The target was a PqqD family protein, and the binder was a nanobody (VHH) docked against a largely helical, methionine-rich site bordered by an acidic loop.

Target sequence: MSKVVDITDKLNFEESPKLVIRGELYTVNDSAEAMLKMMAYFDDQPTAKTVVEVYEILFSEEDRNRINALKLNFQDLTTIIKAAMDLVRGADDDEESPS

Starting nanobody: QVQLQESGGGLVQAGGSLRLSCAASAALDSYFIMGWYRQAPGKERAAAAAALYNGNTAAADSVKGRFTISRDNAKNTVYLQMNSLKPEDTAVYYCAAFSRSELRLLYWGQGTQVTVSS

Predicted starting complex, target first:
């Protein structure tokens, strides 16, 4: 291949949100597809099962393995999930801080 | 307390199209994911489509390519364009607003019936 094309200006470099836990980065899945799956699991009556399913939607298998290795309790896992949802796409523009 | 009002449902022959509208009584900001659920007779309510405040959208695999959701933040309105309708699309369609901060459906409408005949 003798042709090189720089397409940087044609790309949308929207990066997924990240959490930091003990200095390590974990990427949060903020796609519209992930959010549709979230809506399917958070009806009117969330359960412990739905929290686990949200965890699987928001984090890759690799990142979940790294988080699981921290041996966190359920309350800490729920805290991570709420933090991830606060970062979900649609809240990273100038309107993310209504009082 | 926001009210969601659906419109546009009805009876249509298979292969036809319908456009559902949902107007919110007040502005819904970037904390809300807006979407459509549907519930066929005897089945659990299922999420059909979602629209983020930033304009990104998704549809369930069962309707992908046939249903298109769009969101007009200025009019506080979400739309569902339903093409190539099949009898299995027969359901009550509910407009909903999901709160990211509360991790739950916060507002939903009374539903609009869509019936697709063979």

All structures and binding outcomes were computed, and none was measured. Residues are numbered sequentially along each chain, not by an antibody scheme.

The site included helical target residues Ala32, Met35, Leu36, Met38 and Met39, a loop carrying Tyr41, Phe42, Asp43, Asp44 and Pro46, and a further helical patch of Met85, Val88 and Arg89. At the start, the nanobody's CDR1 and CDR2 covered the first group, its framework reached target Met39 and Asp43, and CDR3 extended from the loop to target Met85 and Val88. Each variant was built on the best design up to that point, called the current lead.

## Variant 1: L105G

The L105G mutation seemed to hurt predicted binding. Leu105 in CDR3 had rested against target Asp43, whereas glycine made no lasting contact. The pose shifted, and the framework lost both the Arg45 salt bridge to target Asp43 and the Tyr37 hydrogen bond to the target Met39 backbone. The leucine may therefore have braced this edge of the interface.

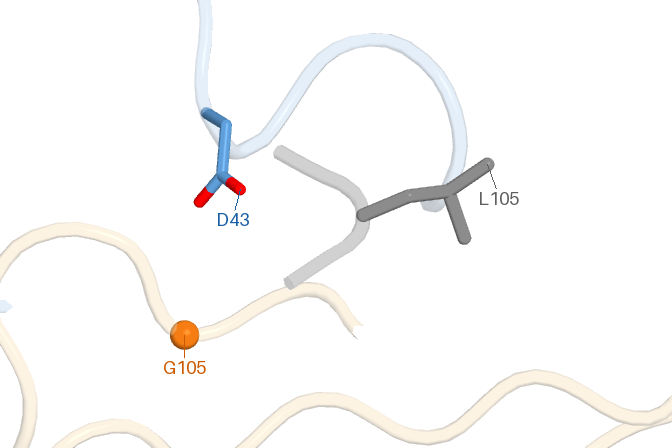
L105G near target Asp43, with the old binder laid onto the new pose, the old side chain in gray, the new in orange and target residues in blue. These views use one predicted model apiece and draw its polar contacts as dashes; the text counts only contacts that most of the models share.

## Variant 2: S101G

According to the prediction, S101G made the binder better at holding the target, and it became the current lead. Both serine and glycine at this CDR3 position only grazed target Lys82 and Asp86. Elsewhere, binder Arg104 gained contact with target Pro46 and binder Leu105 with target Phe42, while binder Leu103 left target Met85. Glycine's backbone freedom probably let the loop settle differently.

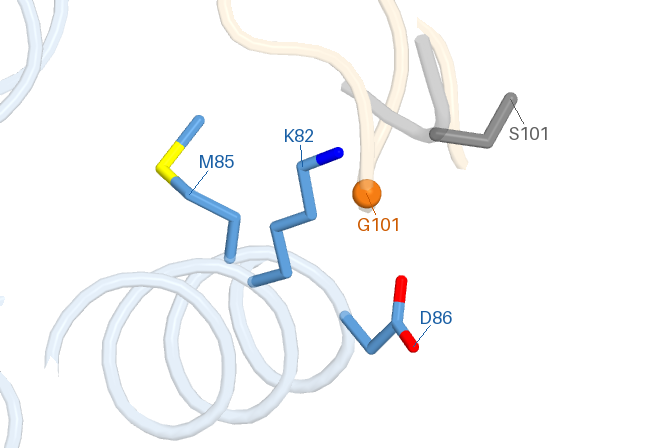
S101G beside target Lys82, Met85 and Asp86.

## Variant 3: G35N/A50H

The G35N/A50H mutant was expected to bind far less avidly than the current lead. Gly35 in CDR1 had lain just within reach of target Met39, and Ala50 in CDR2 had sat against target Leu36. The variant could not be placed reliably on the target. Larger polar side chains may have crowded this hydrophobic surface, although neither mutation was tested alone.

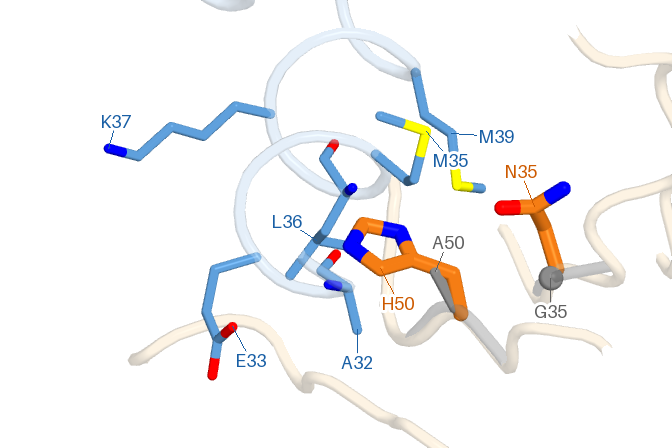
G35N/A50H laid onto the earlier pose, near target Met35, Leu36 and Met39.

## Variant 4: G101E

The computed affinity of G101E came out behind that of the current lead. Binder Glu101 formed a hydrogen bond to target Lys82 through its backbone, but binder Leu105 lost its backbone hydrogen bond with target Asp43, and framework Trp108 left target Asp44. The new bond apparently did not repay the disturbance along the target's acidic loop.

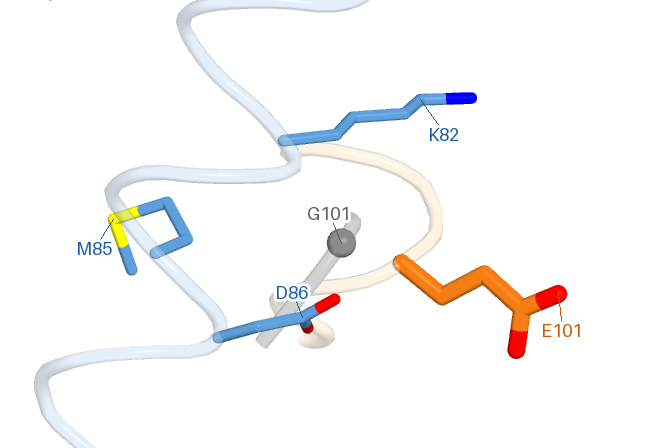
G101E with target Lys82, Met85 and Asp86.

## Variant 5: G101T

In the modelled complex, G101T bound less favorably than the current lead. Binder Thr101 found no stable partner, binder Arg104 left target Pro46, and the backbone bond between binder Leu105 and target Asp43 again disappeared. In this version of CDR3, flexibility at position 101 seemed more useful than a side chain.

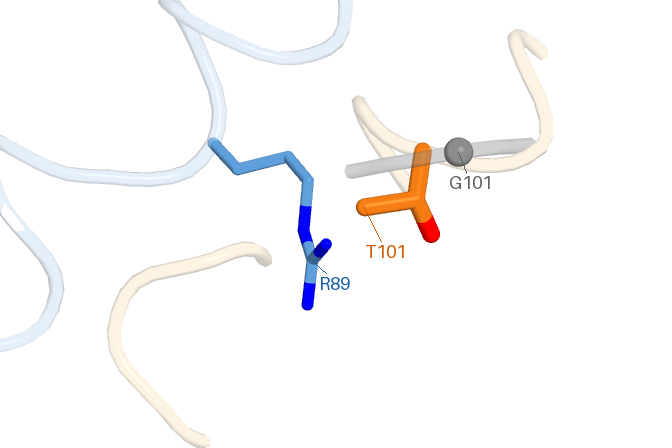
G101T near target Arg89, with the old binder laid onto the new pose.

## Variant 6: N56W/A58V/E102I/L103F

With N56W/A58V/E102I/L103F present, the binder's hold was predicted to loosen greatly. Ala58 in CDR2 had fitted against target Ala32, Glu33 and Leu36, and Leu103 in CDR3 against target Val54 and Ile81; binder Asn56 and Glu102 had been peripheral. No dependable pose emerged for this more hydrophobic variant, so contacts could not identify the cause.

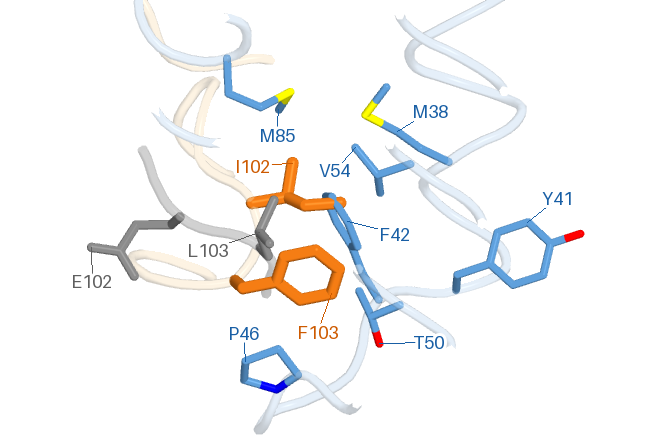
E102I and L103F laid onto the earlier pose, near target Phe42, Pro46, Val54 and Met85.

## Variant 7: Y31D/F98W/R100L/G101T

The Y31D/F98W/R100L/G101T combination appeared to help predicted binding and became the current lead. In CDR1, Tyr31 had lacked a steady partner, whereas Asp31 formed a salt bridge with target Arg89. In CDR3, Phe98 had touched target Met39 and Phe42; Trp98 lay against target Met38 and Met39 and hydrogen-bonded to the target Tyr41 backbone. Binder Arg100 had rested on target Asp86, whereas Leu100 covered target Met85, Val88 and Arg89.

Charge pairing, an indole donor and nonpolar packing were all plausible contributors, but their shares were not separated here. G101T, unfavorable alone, was carried forward with the rest.

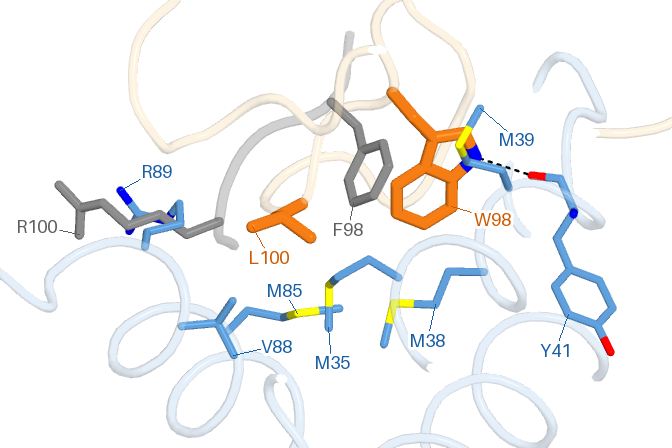
F98W and R100L among target Met38, Met39, Tyr41, Met85, Val88 and Arg89.

## Variant 8: N54G/W98F

By the prediction, N54G/W98F made the binder much worse at holding the target. Position 54 in CDR2 had no persistent contact before or after. Binder Phe98 contacted target Met38, Met39 and Phe42, but its ring could not donate the hydrogen bond to the target Tyr41 backbone. That loss was the likelier cause, though an effect of glycine on CDR2 was not excluded.

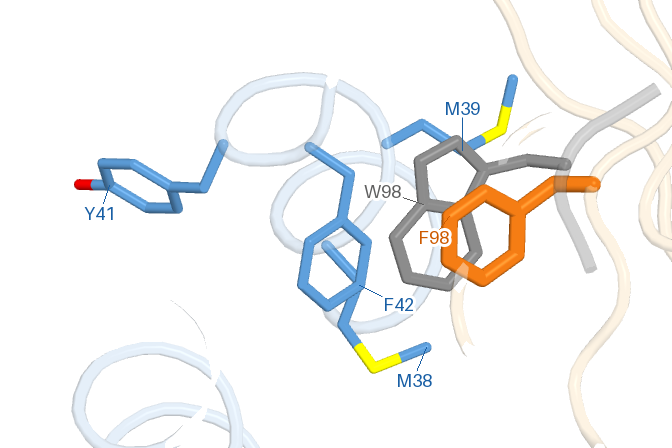
W98F with target Met38, Met39, Tyr41 and Phe42.

## Variant 9: L52F

The L52F mutant was predicted to bind far less avidly than the current lead. Leu52 in CDR2 had fitted against target Ala32 and Met35; phenylalanine kept Met35 but exchanged Ala32 for target Val88. Binder Asp31 lost its salt bridge, and framework Tyr37 lost its packing against target Met39 and Phe42. The rigid ring was probably too bulky to fit without disturbing other contacts.

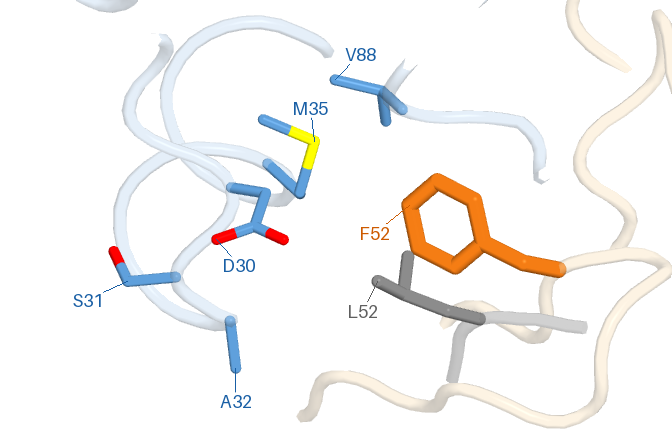
L52F near target Ala32, Met35 and Val88.

## Variant 10: G35N/L52Q

The modelled affinity of G35N/L52Q fell far behind that of the current lead. Binder Asn35 pressed against target Met39, while Gln52 kept the leucine's contacts and added hydrogen bonds to the backbone of target Asp30 and Ala32. However, binder Trp98 lost its bond to target Tyr41. Filling the space beside target Met39 may have displaced the tryptophan, although the two mutations were not separated.

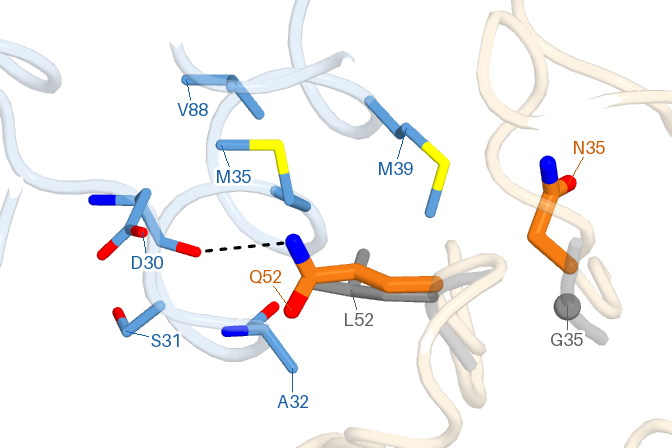
G35N/L52Q with target Asp30, Ala32, Met35 and Met39.

## Variant 11: I33P/L100P/L103F/R104S

In the computed complex, I33P/L100P/L103F/R104S bound much less favorably than the current lead. In CDR1, Pro33 kept target Met35 but left Met39. In CDR3, Pro100 left target Val88, and position 104 remained marginal. Binder Phe103 spread well beyond the leucine's contact with target Met85, reaching target Pro46, Val51, Thr78, Ile81 and Lys82, while binder Ser30 lost its hold on target Arg89. The prolines may have distorted their loops more than the broader aromatic contact could offset.

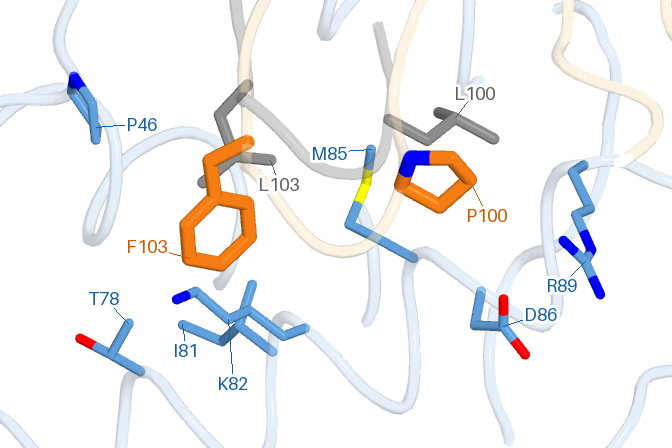
L100P and L103F among target Pro46, Ile81, Lys82, Met85 and Arg89.

## Variant 12: L105T/L106A

With L105T/L106A in place, the binder's hold was predicted to tighten, and this variant became the current lead. Thr105 in CDR3 kept the leucine's contact with target Phe42, and position 106 had no steady contact in either form. Framework Trp108 gained target Phe42 and binder Arg104 gained target Asp44, although binder Ile33 left target Met39 and binder Leu103 left target Met85. The smaller side chains may have let their neighbors approach the target loop.

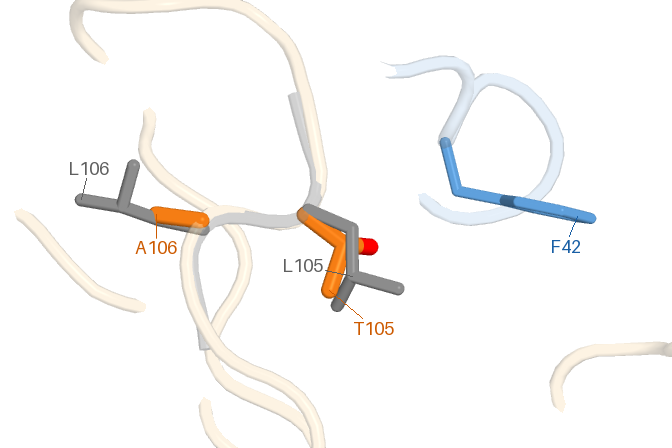
L105T/L106A beside target Phe42.

## Variant 13: W98F

The W98F mutation seemed to hurt predicted binding severely. Binder Phe98 again lay against target Met38, Met39 and Phe42 without the hydrogen bond to target Tyr41, and packing against target Asp44, Val54 and Arg89 diminished elsewhere. This single mutation isolated the value of Trp98, which probably came from its indole NH together with its larger ring.

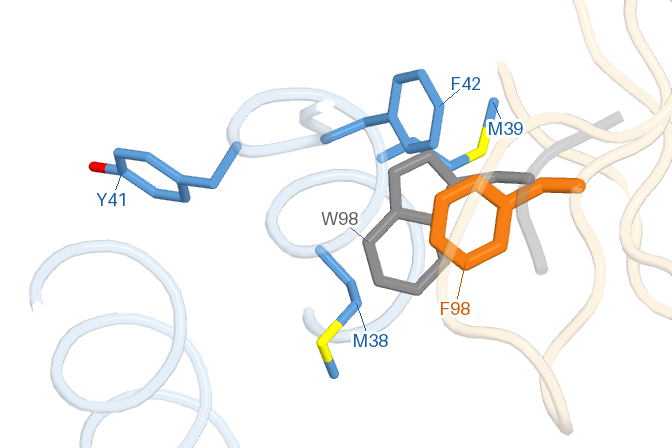
W98F among target Met38, Met39, Tyr41 and Phe42.

## Variant 14: T105K

According to the prediction, T105K left the binder worse at holding the target. Binder Lys105 exchanged the threonine's packing against target Phe42 for a backbone-to-backbone hydrogen bond with target Asp43, forming no salt bridge despite its charge. Framework Tyr37 also left target Phe42, and binder Trp98 lost its bond to target Tyr41. The long, charged side chain apparently unsettled the nearby aromatic contacts.

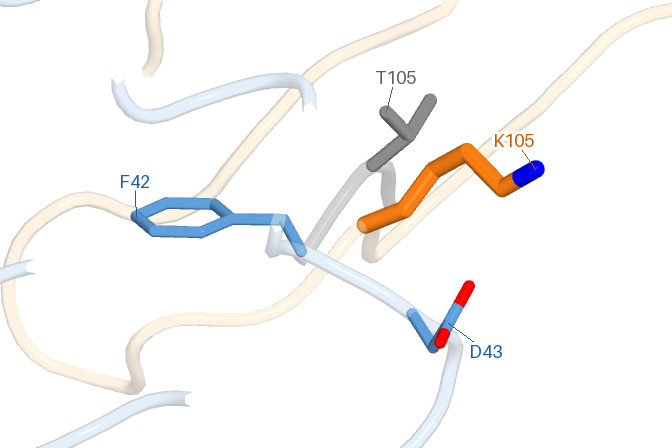
T105K beside target Phe42 and Asp43.

## Variant 15: T101L/R104E

The predicted affinity of T101L/R104E came out far behind that of the current lead. In CDR3, Thr101 had only brushed target Arg89, while Arg104 had lain against target Asp44 and Pro46. The variant had no trustworthy pose. Repulsion between binder Glu104 and target Asp43 and Asp44 was a plausible cause, but the leucine could also have contributed.

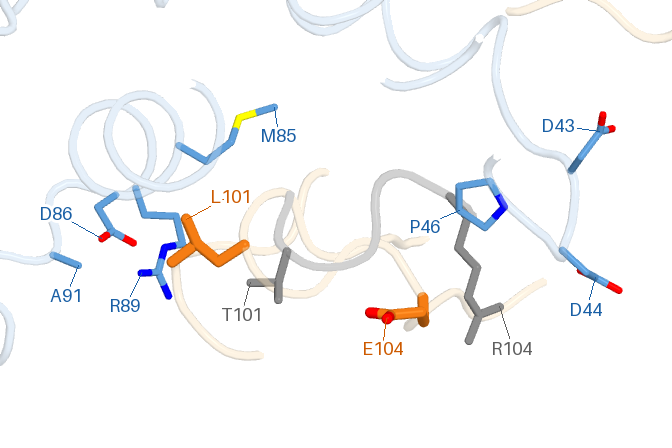
T101L/R104E laid onto the earlier pose, near target Asp43, Asp44, Pro46 and Arg89.

## Variant 16: L52E/T105P

In the modelled complex, L52E/T105P bound about as favorably as the current lead and was not carried forward. Binder Glu52 retained contact with target Ala32 and Met35 and added a hydrogen bond to the Ala32 backbone. Binder Pro105 preserved the contact with target Phe42. Both positions seemed to tolerate new chemistry when packing was maintained, though opposing effects could have cancelled.

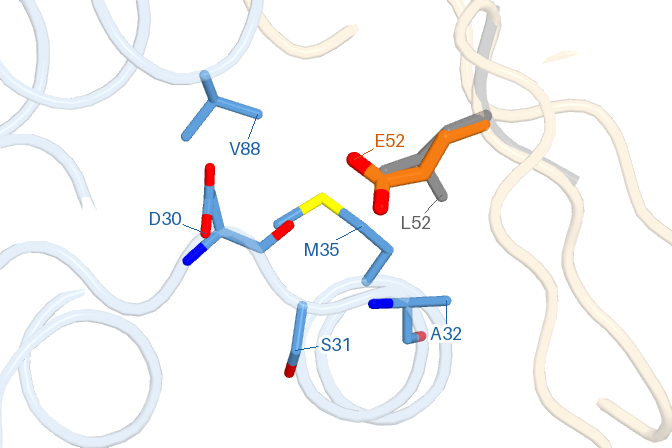
L52E near target Asp30, Ala32 and Met35.

## Variant 17: D31Y/G35Y

With D31Y/G35Y present, the binder's hold was expected to loosen sharply. In CDR1, Asp31 had contacted target Arg89, and Gly35 had lain close to target Met39. The variant could not be positioned with confidence. Tyrosine removed a complementary charge at position 31 and probably overfilled the space at position 35; either could have mattered.

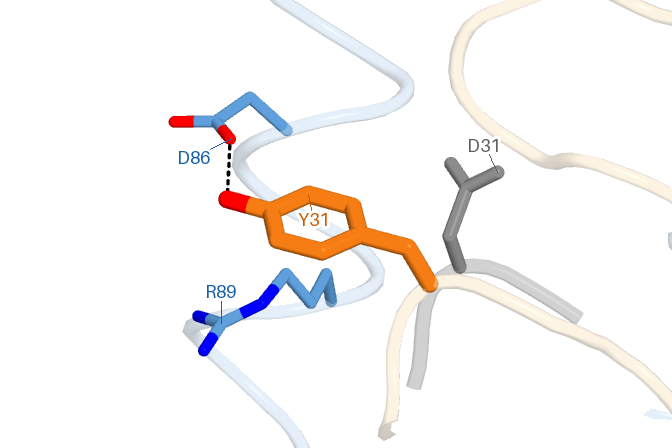
D31Y with target Asp86 and Arg89.

## Variant 18: G35R/A59V/L100S/E102L

The G35R/A59V/L100S/E102L combination appeared to hurt predicted binding greatly. Binder Leu100 had covered target Met85, Val88 and Arg89, while binder Gly35, Ala59 and Glu102 had only skimmed target Met39, Leu36 and Pro46, respectively. No reliable pose was obtained. A bulky charge at position 35 and lost nonpolar surface at position 100 were likely liabilities, but neither was isolated.

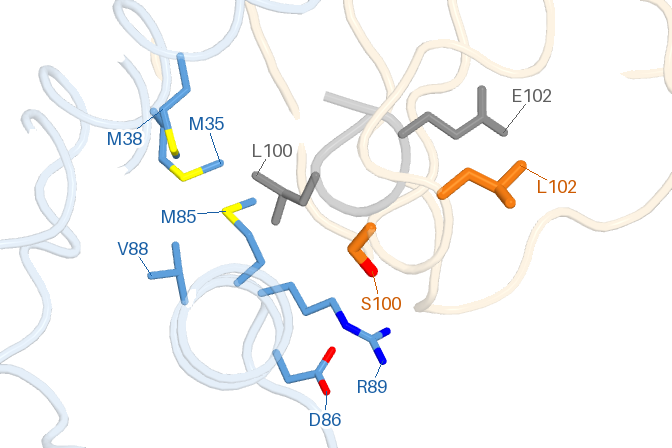
L100S and E102L near target Met85, Val88 and Arg89.

## Final design and target preferences

The best design was variant 12, which carried Y31D/F98W/R100L/S101T/L105T/L106A relative to the starting nanobody and was predicted to bind far better, with a confidently modelled interface.

Final sequence: QVQLQESGGGLVQAGGSLRLSCAASAALDSDFIMGWYRQAPGKERAAAAAALYNGNTAAADSVKGRFTISRDNAKNTVYLQMNSLKPEDTAVYYCAAWSLTELRTAYWGQGTQVTVSS

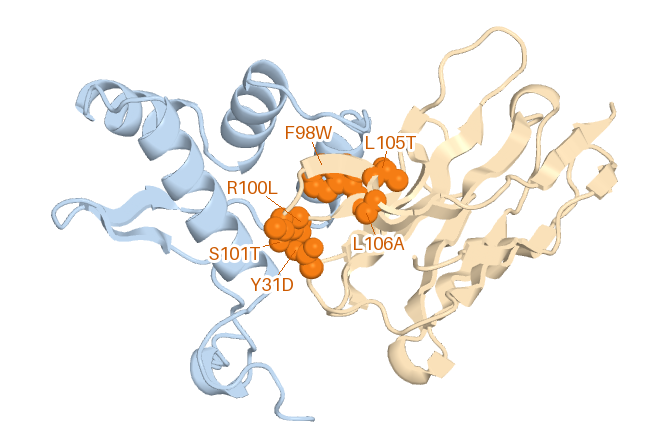
The final complex, with the target in pale blue, the binder in pale orange and side chains that differ from the start as orange spheres.

The predictions most clearly favored tryptophan at binder position 98, covering target Met38 and Met39 while bonding to the target Tyr41 backbone. As part of a combination, they favored an aliphatic Leu100 over target Met85 and Val88 and an acidic Asp31 beside target Arg89, whose backbone was held by binder Ser30. Target Phe42 was best served by a compact residue at binder position 105, alongside framework Tyr37 and Trp108, with binder Arg104 next to the acidic loop. Small binder residues Ala50 and Ala58 covered target Leu36, and a nonaromatic side chain such as leucine at position 52 suited target Ala32 and Met35.

The predictions disfavored phenylalanine at binder positions 52 and 98, and glycine or lysine at 105. Replacement of binder Gly35, prolines at 33 and 100, and an acid at 104 all accompanied large losses, although only in combination with other mutations. Added hydrogen bonds or broader contacts did not improve predicted binding in variants that also disturbed the Trp98 hydrogen bond or the packing of binder Tyr37.